Substitutions in a two-helix minibinder against ScpB

The target is ScpB, a subunit of the bacterial SMC-Scp complex: MSKTIKTLTALLMISDGPESKKSLCEKFEIDNEELESLISEINNSFQENNYGFYIKTTSNNIDLCIVDDVNKELSDKLPESVLKGLSTPALETLAIIAYEQPVTKLKISEIRGVDSDSSIKTLESRGLIEKGGELEIPGGPILYKTTELFLQKMGIGNLEDLPRIGSLFEIKEEE

The starting binder has 65 residues: SNYEILIYELRKQQFEKLFKALKKVVLKKNPKPSEEEKKKLEKMIDEMLEEIIKMLEKRLKERLQ

Predicted starting complex, target first:
Amino acid sequence: MSKTIKTLTALLMISDGPESKKSLCEKFEIDNEELESLISEINNSFQENNYGFYIKTTSNNIDLCIVDDVNKELSDKLPESVLKGLSTPALETLAIIAYEQPVTKLKISEIRGVDSDSSIKTLESRGLIEKGGELEIPGGPILYKTTELFLQKMGIGNLEDLPRIGSLFEIKEEE
Amino acid sequence: SNYEILIYELRKQQFEKLFKALKKVVLKKNPKPSEEEKKKLEKMIDEMLEEIIKMLEKRLKERLQ
């Protein structure tokens, strides 16, 4: 009973992600109702003692999570978002480039309905986009693409890992 | 580890923010889309977001091995 709580919380601490309720029931030789009761008891204890974590449940899994206000408080000790401080116009411009690259400034501005010069300069200064692209030709328009830094910080191994569904901005409902 | 999970959550949040901006752009690019067109575009972008989150989850599992 209380030994089970001790072992369960320790197991969740060392786990690398959500644990299956079925697996836990088998491990501790308890049914699902009993597991839910233990989780509720543990969470009440965590809350009563003002701990910074709780057990989150779904239909099939449980996981040890950090409470939201502590998660926000620890933001300066966590890896920093590459998108931190970008305005809505800059994010819109970045989104267009990510999915339409290689793309011209003119095309970006057409899609947004406003001039994108400031947004492009901001994204270049942050190292998130750069000039160049597969369709670059002599005498042609300047083309923009995302950088290796962007890919690395977003957690994608190369550009083809982005979902590609053709030109998102040329969707036609003809049929 | 919990650190790998926090990195995954950060990356997931980054894509959610980027795709929120993408939704705004797509709906603005088509001034006055019908409500049906709006639903289709939003659904398409949500599916794109789901696809990339699945990819991030796969990579998290690989890093935890």

The site combines helical parts of the target, around T88 to Y99 and F150 to M154, with loops around L78 to L83 and G155 to L168. The structures and the direction of every binding change are computed predictions, with no measurement to confirm them. Each design is compared with the reference, the best design so far, which is initially the starting binder.

The first design combines S1N, A21K and L64R, and is inferior by the score. In the first helix, K21 keeps the alanine's contacts with target L91 and E92 and adds a hydrogen bond to T88. At the binder's ends, R64 loses the leucine's packing on target D16, and N1 loses a marginal contact with the same residue. The new hydrogen bond is not enough, though no single substitution can be blamed.

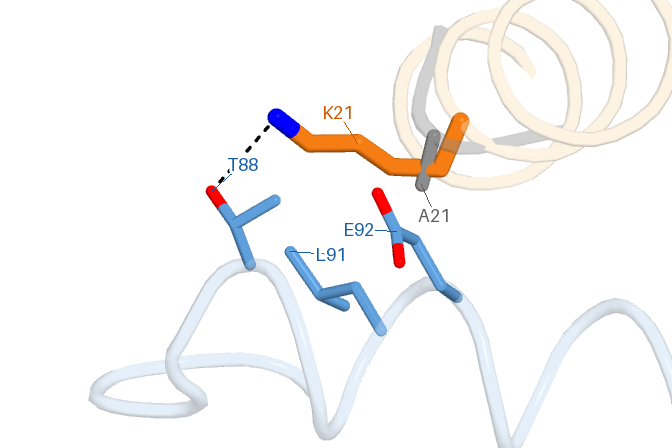
A21K beside target T88, L91 and E92, with the old side chain gray, the new one orange and target residues blue. The close-ups each come from a single predicted structure, whose polar contacts are dashed; a bond that most other predictions lack is treated as absent in the text.

Q13E leaves the score about level. Neither side chain at this first-helix position holds a steady contact with the target, which probably explains why the added negative charge matters so little.

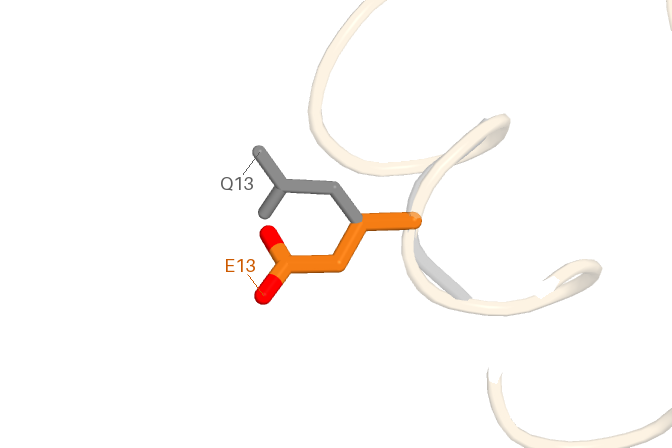
Q13E, with the old binder laid onto the new pose and no target residue near enough to draw.

With I5L, the design is on a par with the reference. This swaps one hydrophobic isomer for another early in the first helix, and neither engages the target consistently. Binder N2 picks up target N71 while binder M44 loses target I171, with no evident net effect.

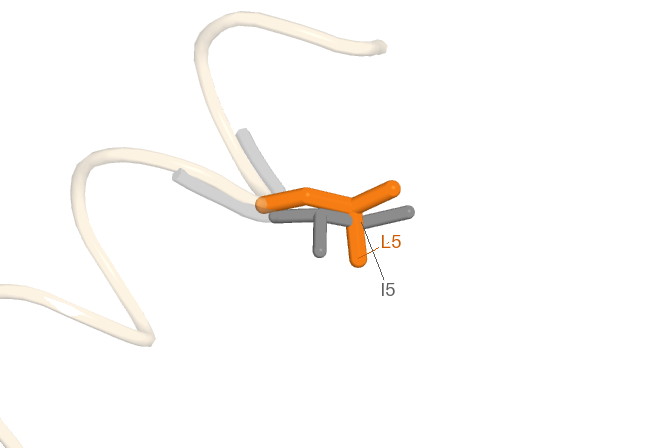
I5L, with the old binder laid onto the new pose and no target residue within drawing range.

I52K is far inferior by the score. From the second helix, I52 packs against target P163, whereas lysine gives that up for a hydrogen bond to the backbone of target D161. The first helix suffers too: Q14, F15 and L22 lose their respective links to target S81, L162 and L168. The likely reading is that a charged side chain is a poor cover for the nonpolar proline ring and unsettles the surrounding fit.

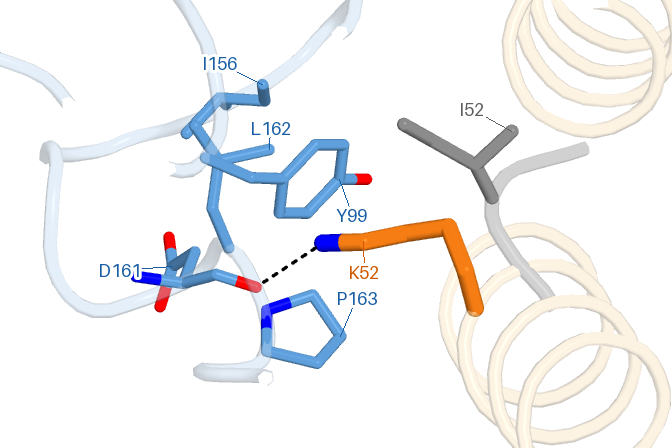
I52K among target Y99, I156, D161, L162 and P163.

L10P gives an inferior score. Leucine rests on P79 and S81 in a target loop, while proline makes no lasting contact, and binder F15 also loses target L162. Proline lacks the amide hydrogen needed for helical hydrogen bonding, so distortion of the first helix may add to the cost.

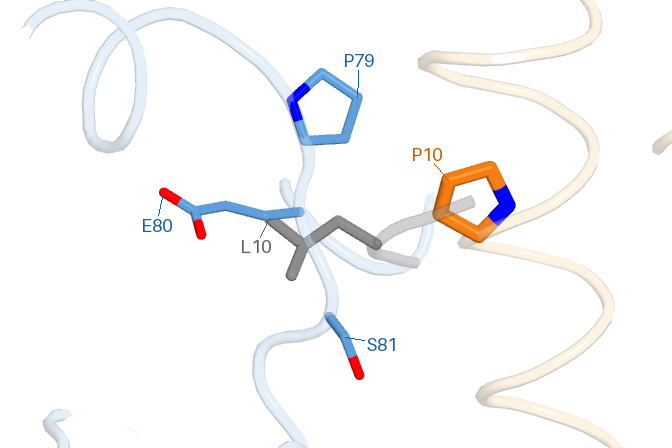
L10P next to target P79, E80 and S81.

Together, L6M, L22F and R59K score much like the reference. M6 keeps target L78 and adds S75. F22, in the first helix, covers the same target residues as leucine: A95, Y99, L168 and F169. K59, in the second, retains the hydrogen bond to the backbone of target G155 but loses the salt bridge to D161. Either each substitution is tolerated or their effects cancel.

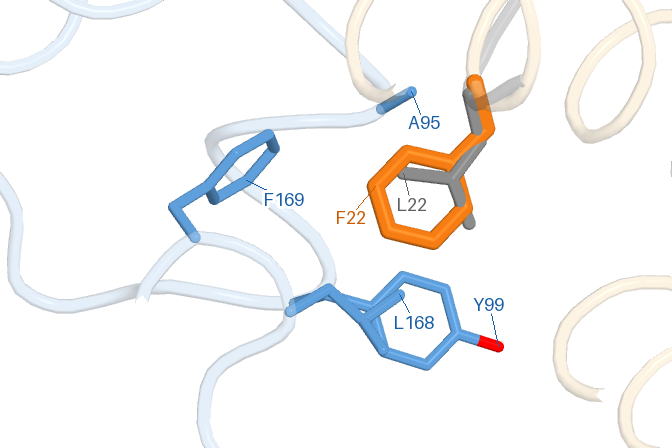
L22F with target A95, Y99, L168 and F169, the old binder laid onto the new pose.

The combination S1G, L10R and L22F is inferior by the score. G1 gives up only a glancing contact with target D16. R10 stays against target S81 but replaces packing on P79 with a hydrogen bond to its backbone. This time F22 touches target A95 and Y99 without L168 or F169. Since L22F also appears in a level design, and proline at 10 is unfavorable, losing L10 is a reasonable but unproven suspect.

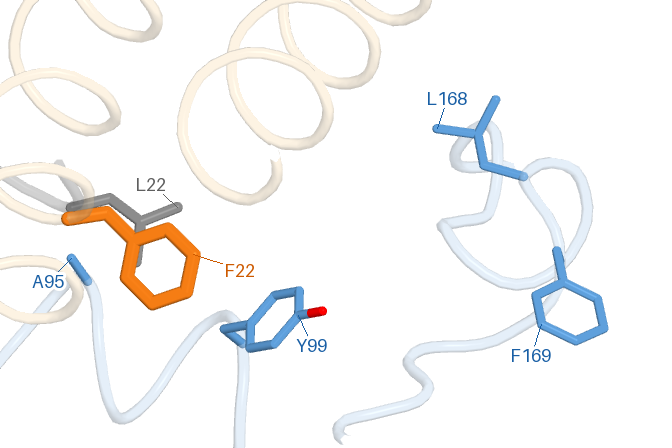
L22F near target A95, Y99, L168 and F169.

F15E, K29S and M44D make a far inferior design by the score, and its position on the target cannot be modelled reliably. In the reference, F15 lies against target M154, I156 and L162, M44 against target I165, L168 and I171, and K29 only grazes target I111 and F169. Placing carboxylates on two hydrophobic patches plausibly does the damage, because charges are costly to strip of water, but the three effects cannot be separated.

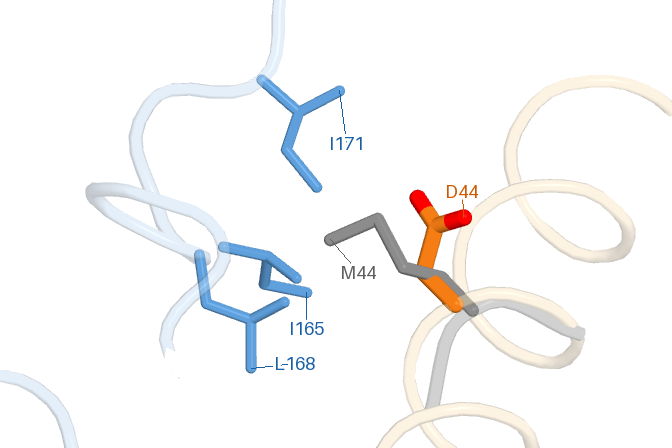
M44D by target I165, L168 and I171, with the variant laid onto the earlier design's pose.

R11E makes no appreciable difference to the score. Glutamate packs on target M154 and G155 from the first helix just as arginine does. Since the charge can be reversed, the contact here probably depends more on the side chain's carbon stem than on its tip.

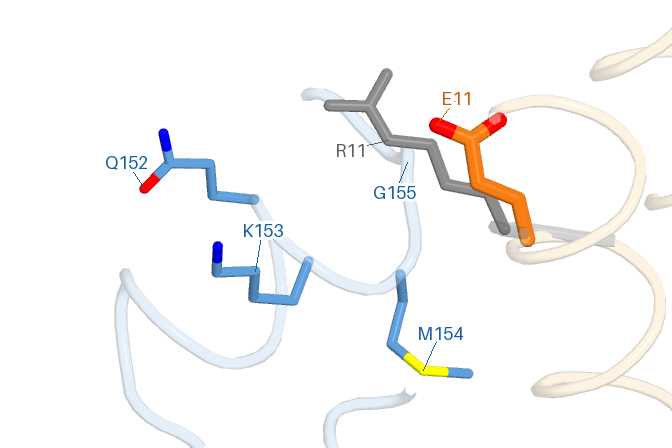
R11E alongside target Q152, K153, M154 and G155.

M48L also comes out about even. Leucine keeps this second-helix position against target Y99, P163 and I165, although it no longer reaches L168. A somewhat shorter hydrophobic side chain appears adequate.

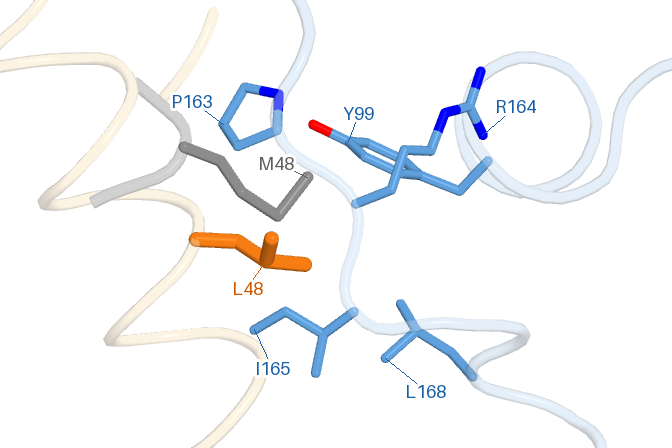
M48L with target Y99, P163, R164, I165 and L168.

By the score, L18A is far inferior. L18 projects from the middle of the first helix onto target L94 and A95, and with alanine there is no dependable model of the complex. Alanine suits helices well, so the likely problem is the hydrophobic volume removed from the center of the interface.

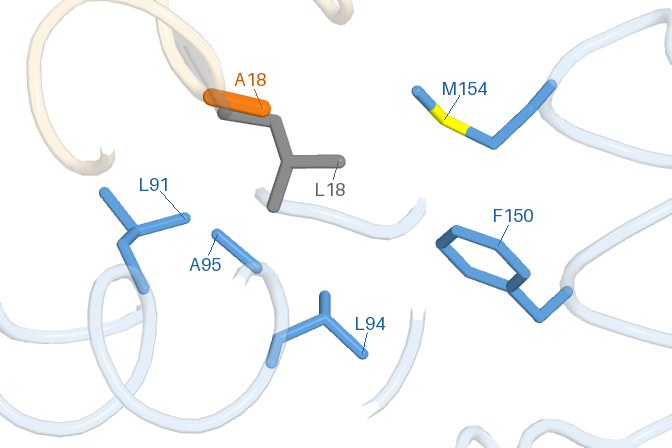
L18A facing target L91, L94, A95, F150 and M154.

A21W roughly ties with the reference. Where alanine touches target L91 and E92, tryptophan lies on T88 and L91, and the binder shifts. Binder L18 and L22 gain target L83 and I96 respectively, but binder Q14 loses target L83 and its hydrogen bond to the K153 backbone. The large ring seems to be accommodated by trading contacts.

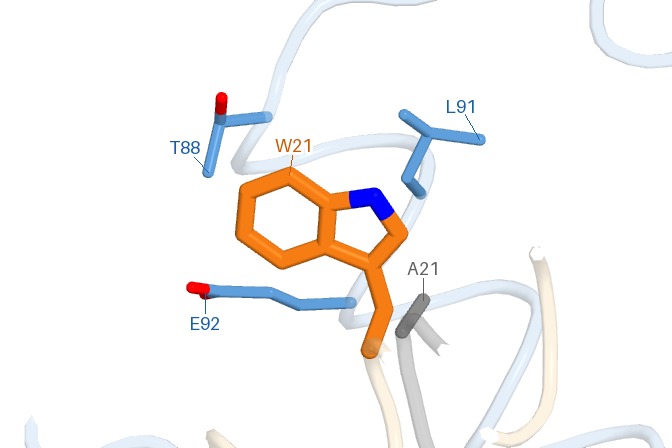
A21W beside target T88, L91 and E92.

S1Y, Q14L and K29W together are far inferior by the score. Y1 finds no steady partner. In the first helix, Q14 hydrogen-bonds to target S81 and the backbones of V82 and K153; leucine packs on target P79, E80, L83 and M154 but cannot make those bonds. W29 improves on lysine's faint contacts, packing on target E110, I111, F169 and I171 and bonding to the E170 backbone. Loss of the glutamine's polar network is the most plausible cause, though it is not isolated.

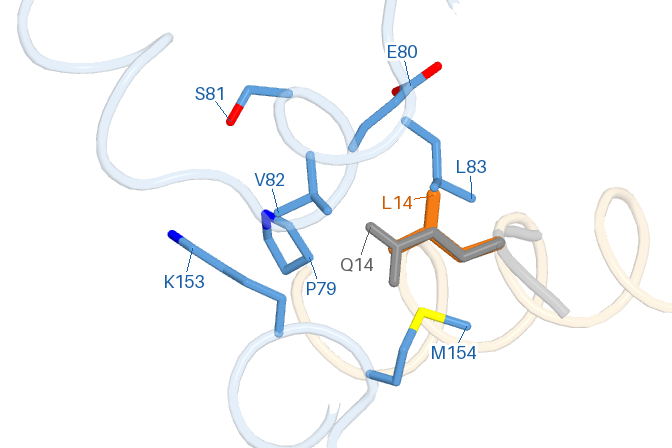
Q14L among target P79, E80, S81, V82, L83, K153 and M154.

K29Y is superior by the score and becomes the reference. At the end of the first helix, lysine barely reaches target I111 and F169, whereas tyrosine packs on both and hydrogen-bonds to the F169 backbone. Binder M44 loses target L168, but the gain belongs to this one substitution, probably because tyrosine offers both a ring for the hydrophobic pair and a polar group. It also suggests that an aromatic ring here was not in itself the trouble in the preceding design.

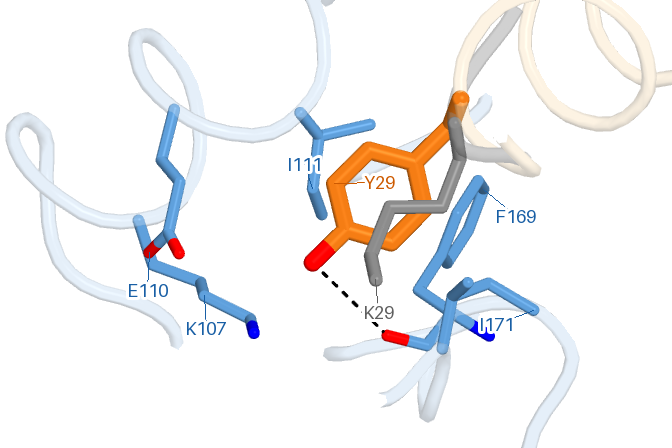
K29Y with target K107, E110, I111, F169 and I171, the old binder laid onto the new pose.

Adding L18F, K24R and V26L gives a superior score, and this design takes over as the reference, with Y29 retained. All three lie in the first helix. F18 keeps target L94 and A95 and extends to A98, Y99 and F150. R24 packs on target T88 and forms a salt bridge with E92, both of which lysine only brushed, and binder K28 now pairs with target E92 too. L26 touches target L168 and F169 as valine did. Better filling at 18 would agree with the alanine result, but the credit belongs to the group.

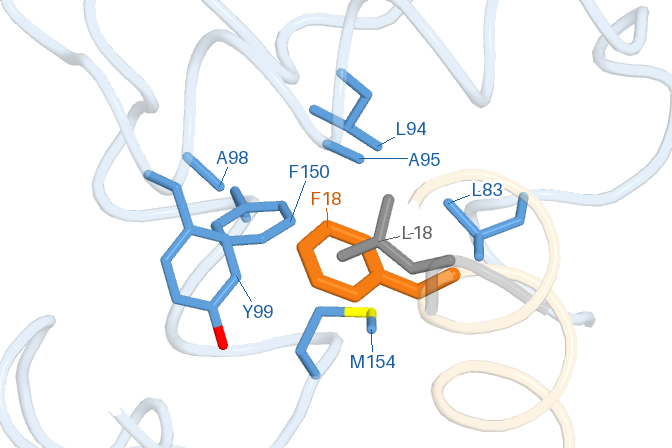
L18F surrounded by target L83, L94, A95, A98, Y99, F150 and M154.

E51V is essentially level with this reference and is not kept. Glutamate and valine both pack on target P163 from the second helix, so the acidic group seems dispensable and the more hydrophobic side chain brings no evident benefit.

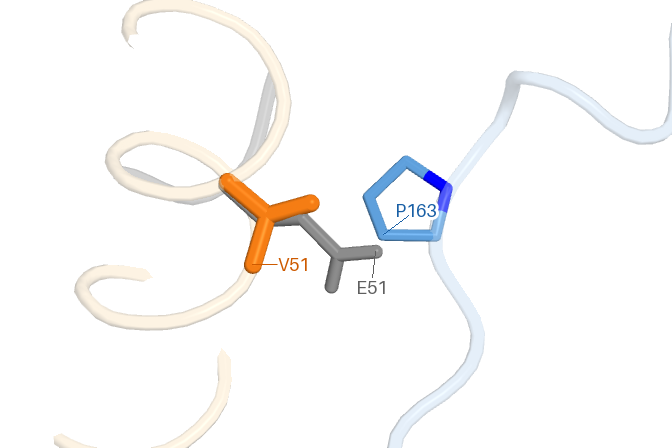
E51V against target P163.

The score is inferior for Q13E, Q14N and R59K. E13 again has no steady target contact. N14 still packs on target L83 and M154 but loses the hydrogen bonds to S81, V82 and K153, and K59 again lacks the salt bridge to target D161. Both Q13E and R59K appeared in level designs earlier, which points toward position 14. Asparagine carries the same amide as glutamine but is one carbon shorter, and may simply not reach.

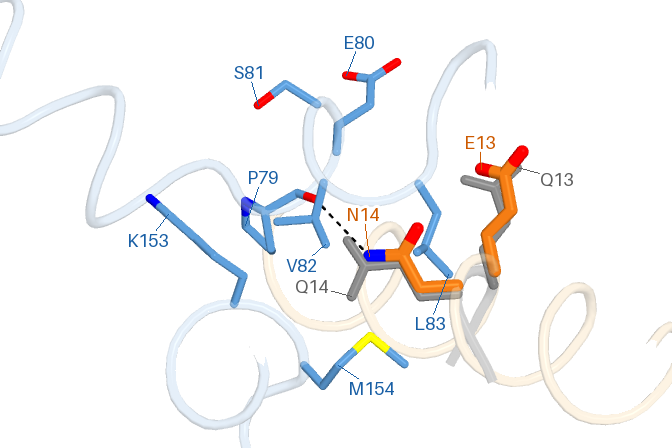
Q14N and Q13E, with target P79, E80, S81, V82, L83, K153 and M154.

A design with L6M, R11D and Y29F is inferior by the score. M6 keeps target L78. In this reference R11 packs on target M154 and G155 and bonds to the Q152 backbone, while the short aspartate barely reaches that region. F29 still packs on target I111 and F169, but lacks the hydrogen bonds that Y29 now makes to target E173 and the F169 backbone. Given the tolerance for glutamate at 11, lost length there or the missing hydroxyl at 29 could be responsible.

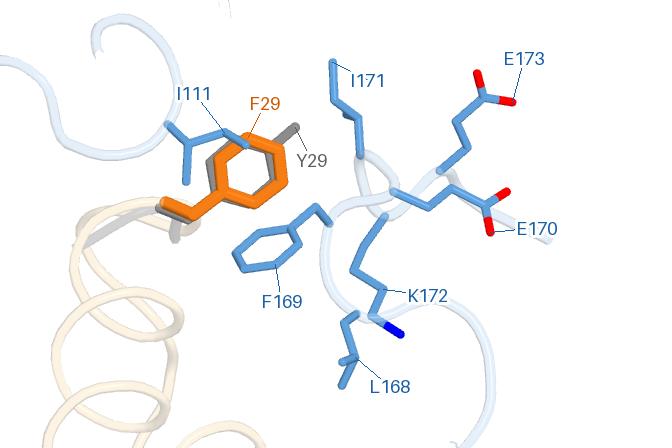
Y29F near target I111, L168, F169, E170, I171, K172 and E173.

The best design overall carries L18F, K24R, V26L and K29Y, and is superior to the start by the score, with a confidently predicted interface: SNYEILIYELRKQQFEKFFKALKRVLLKYNPKPSEEEKKKLEKMIDEMLEEIIKMLEKRLKERLQ

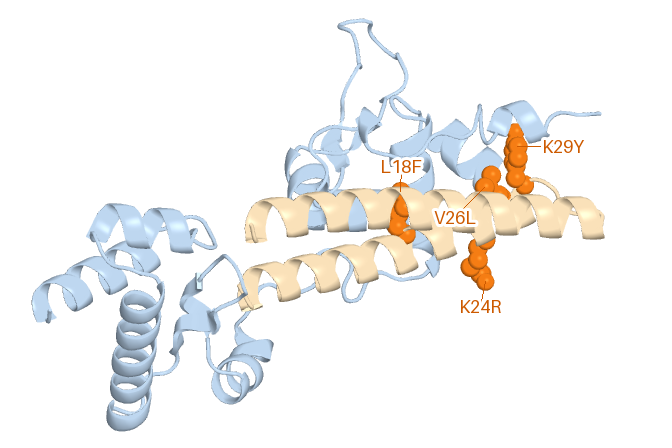
The final complex, with the target pale blue, the binder pale orange and side chains that differ from the start as orange spheres.

For this target, the predictions favor a hydrophobic center supported by well-placed polar groups. Binder position 18 wants a bulky nonpolar side chain against target L94 and A95, with phenylalanine in the best design. Binder F15, L22, L26, M44, M48 and I52 extend that surface across target Y99 and the stretch from M154 to F169, while binder L10 rests on the target loop at S81. Around them, the models favor glutamine at binder 14 for its hydrogen bonds and tyrosine at binder 29 for target I111 and F169. Binder R24 and K28 pair with target E92, although their separate value is untested.

Binder positions 5, 13 and 51 tolerate the substitutions tried, as do 11 with glutamate, 21 with tryptophan and 48 with leucine. The predictions argue against shrinking 18, putting lysine at 52 or placing proline at 10. Less directly, since the evidence comes from combined substitutions, they also disfavor replacing Q14 or putting acidic side chains at 15 and 44.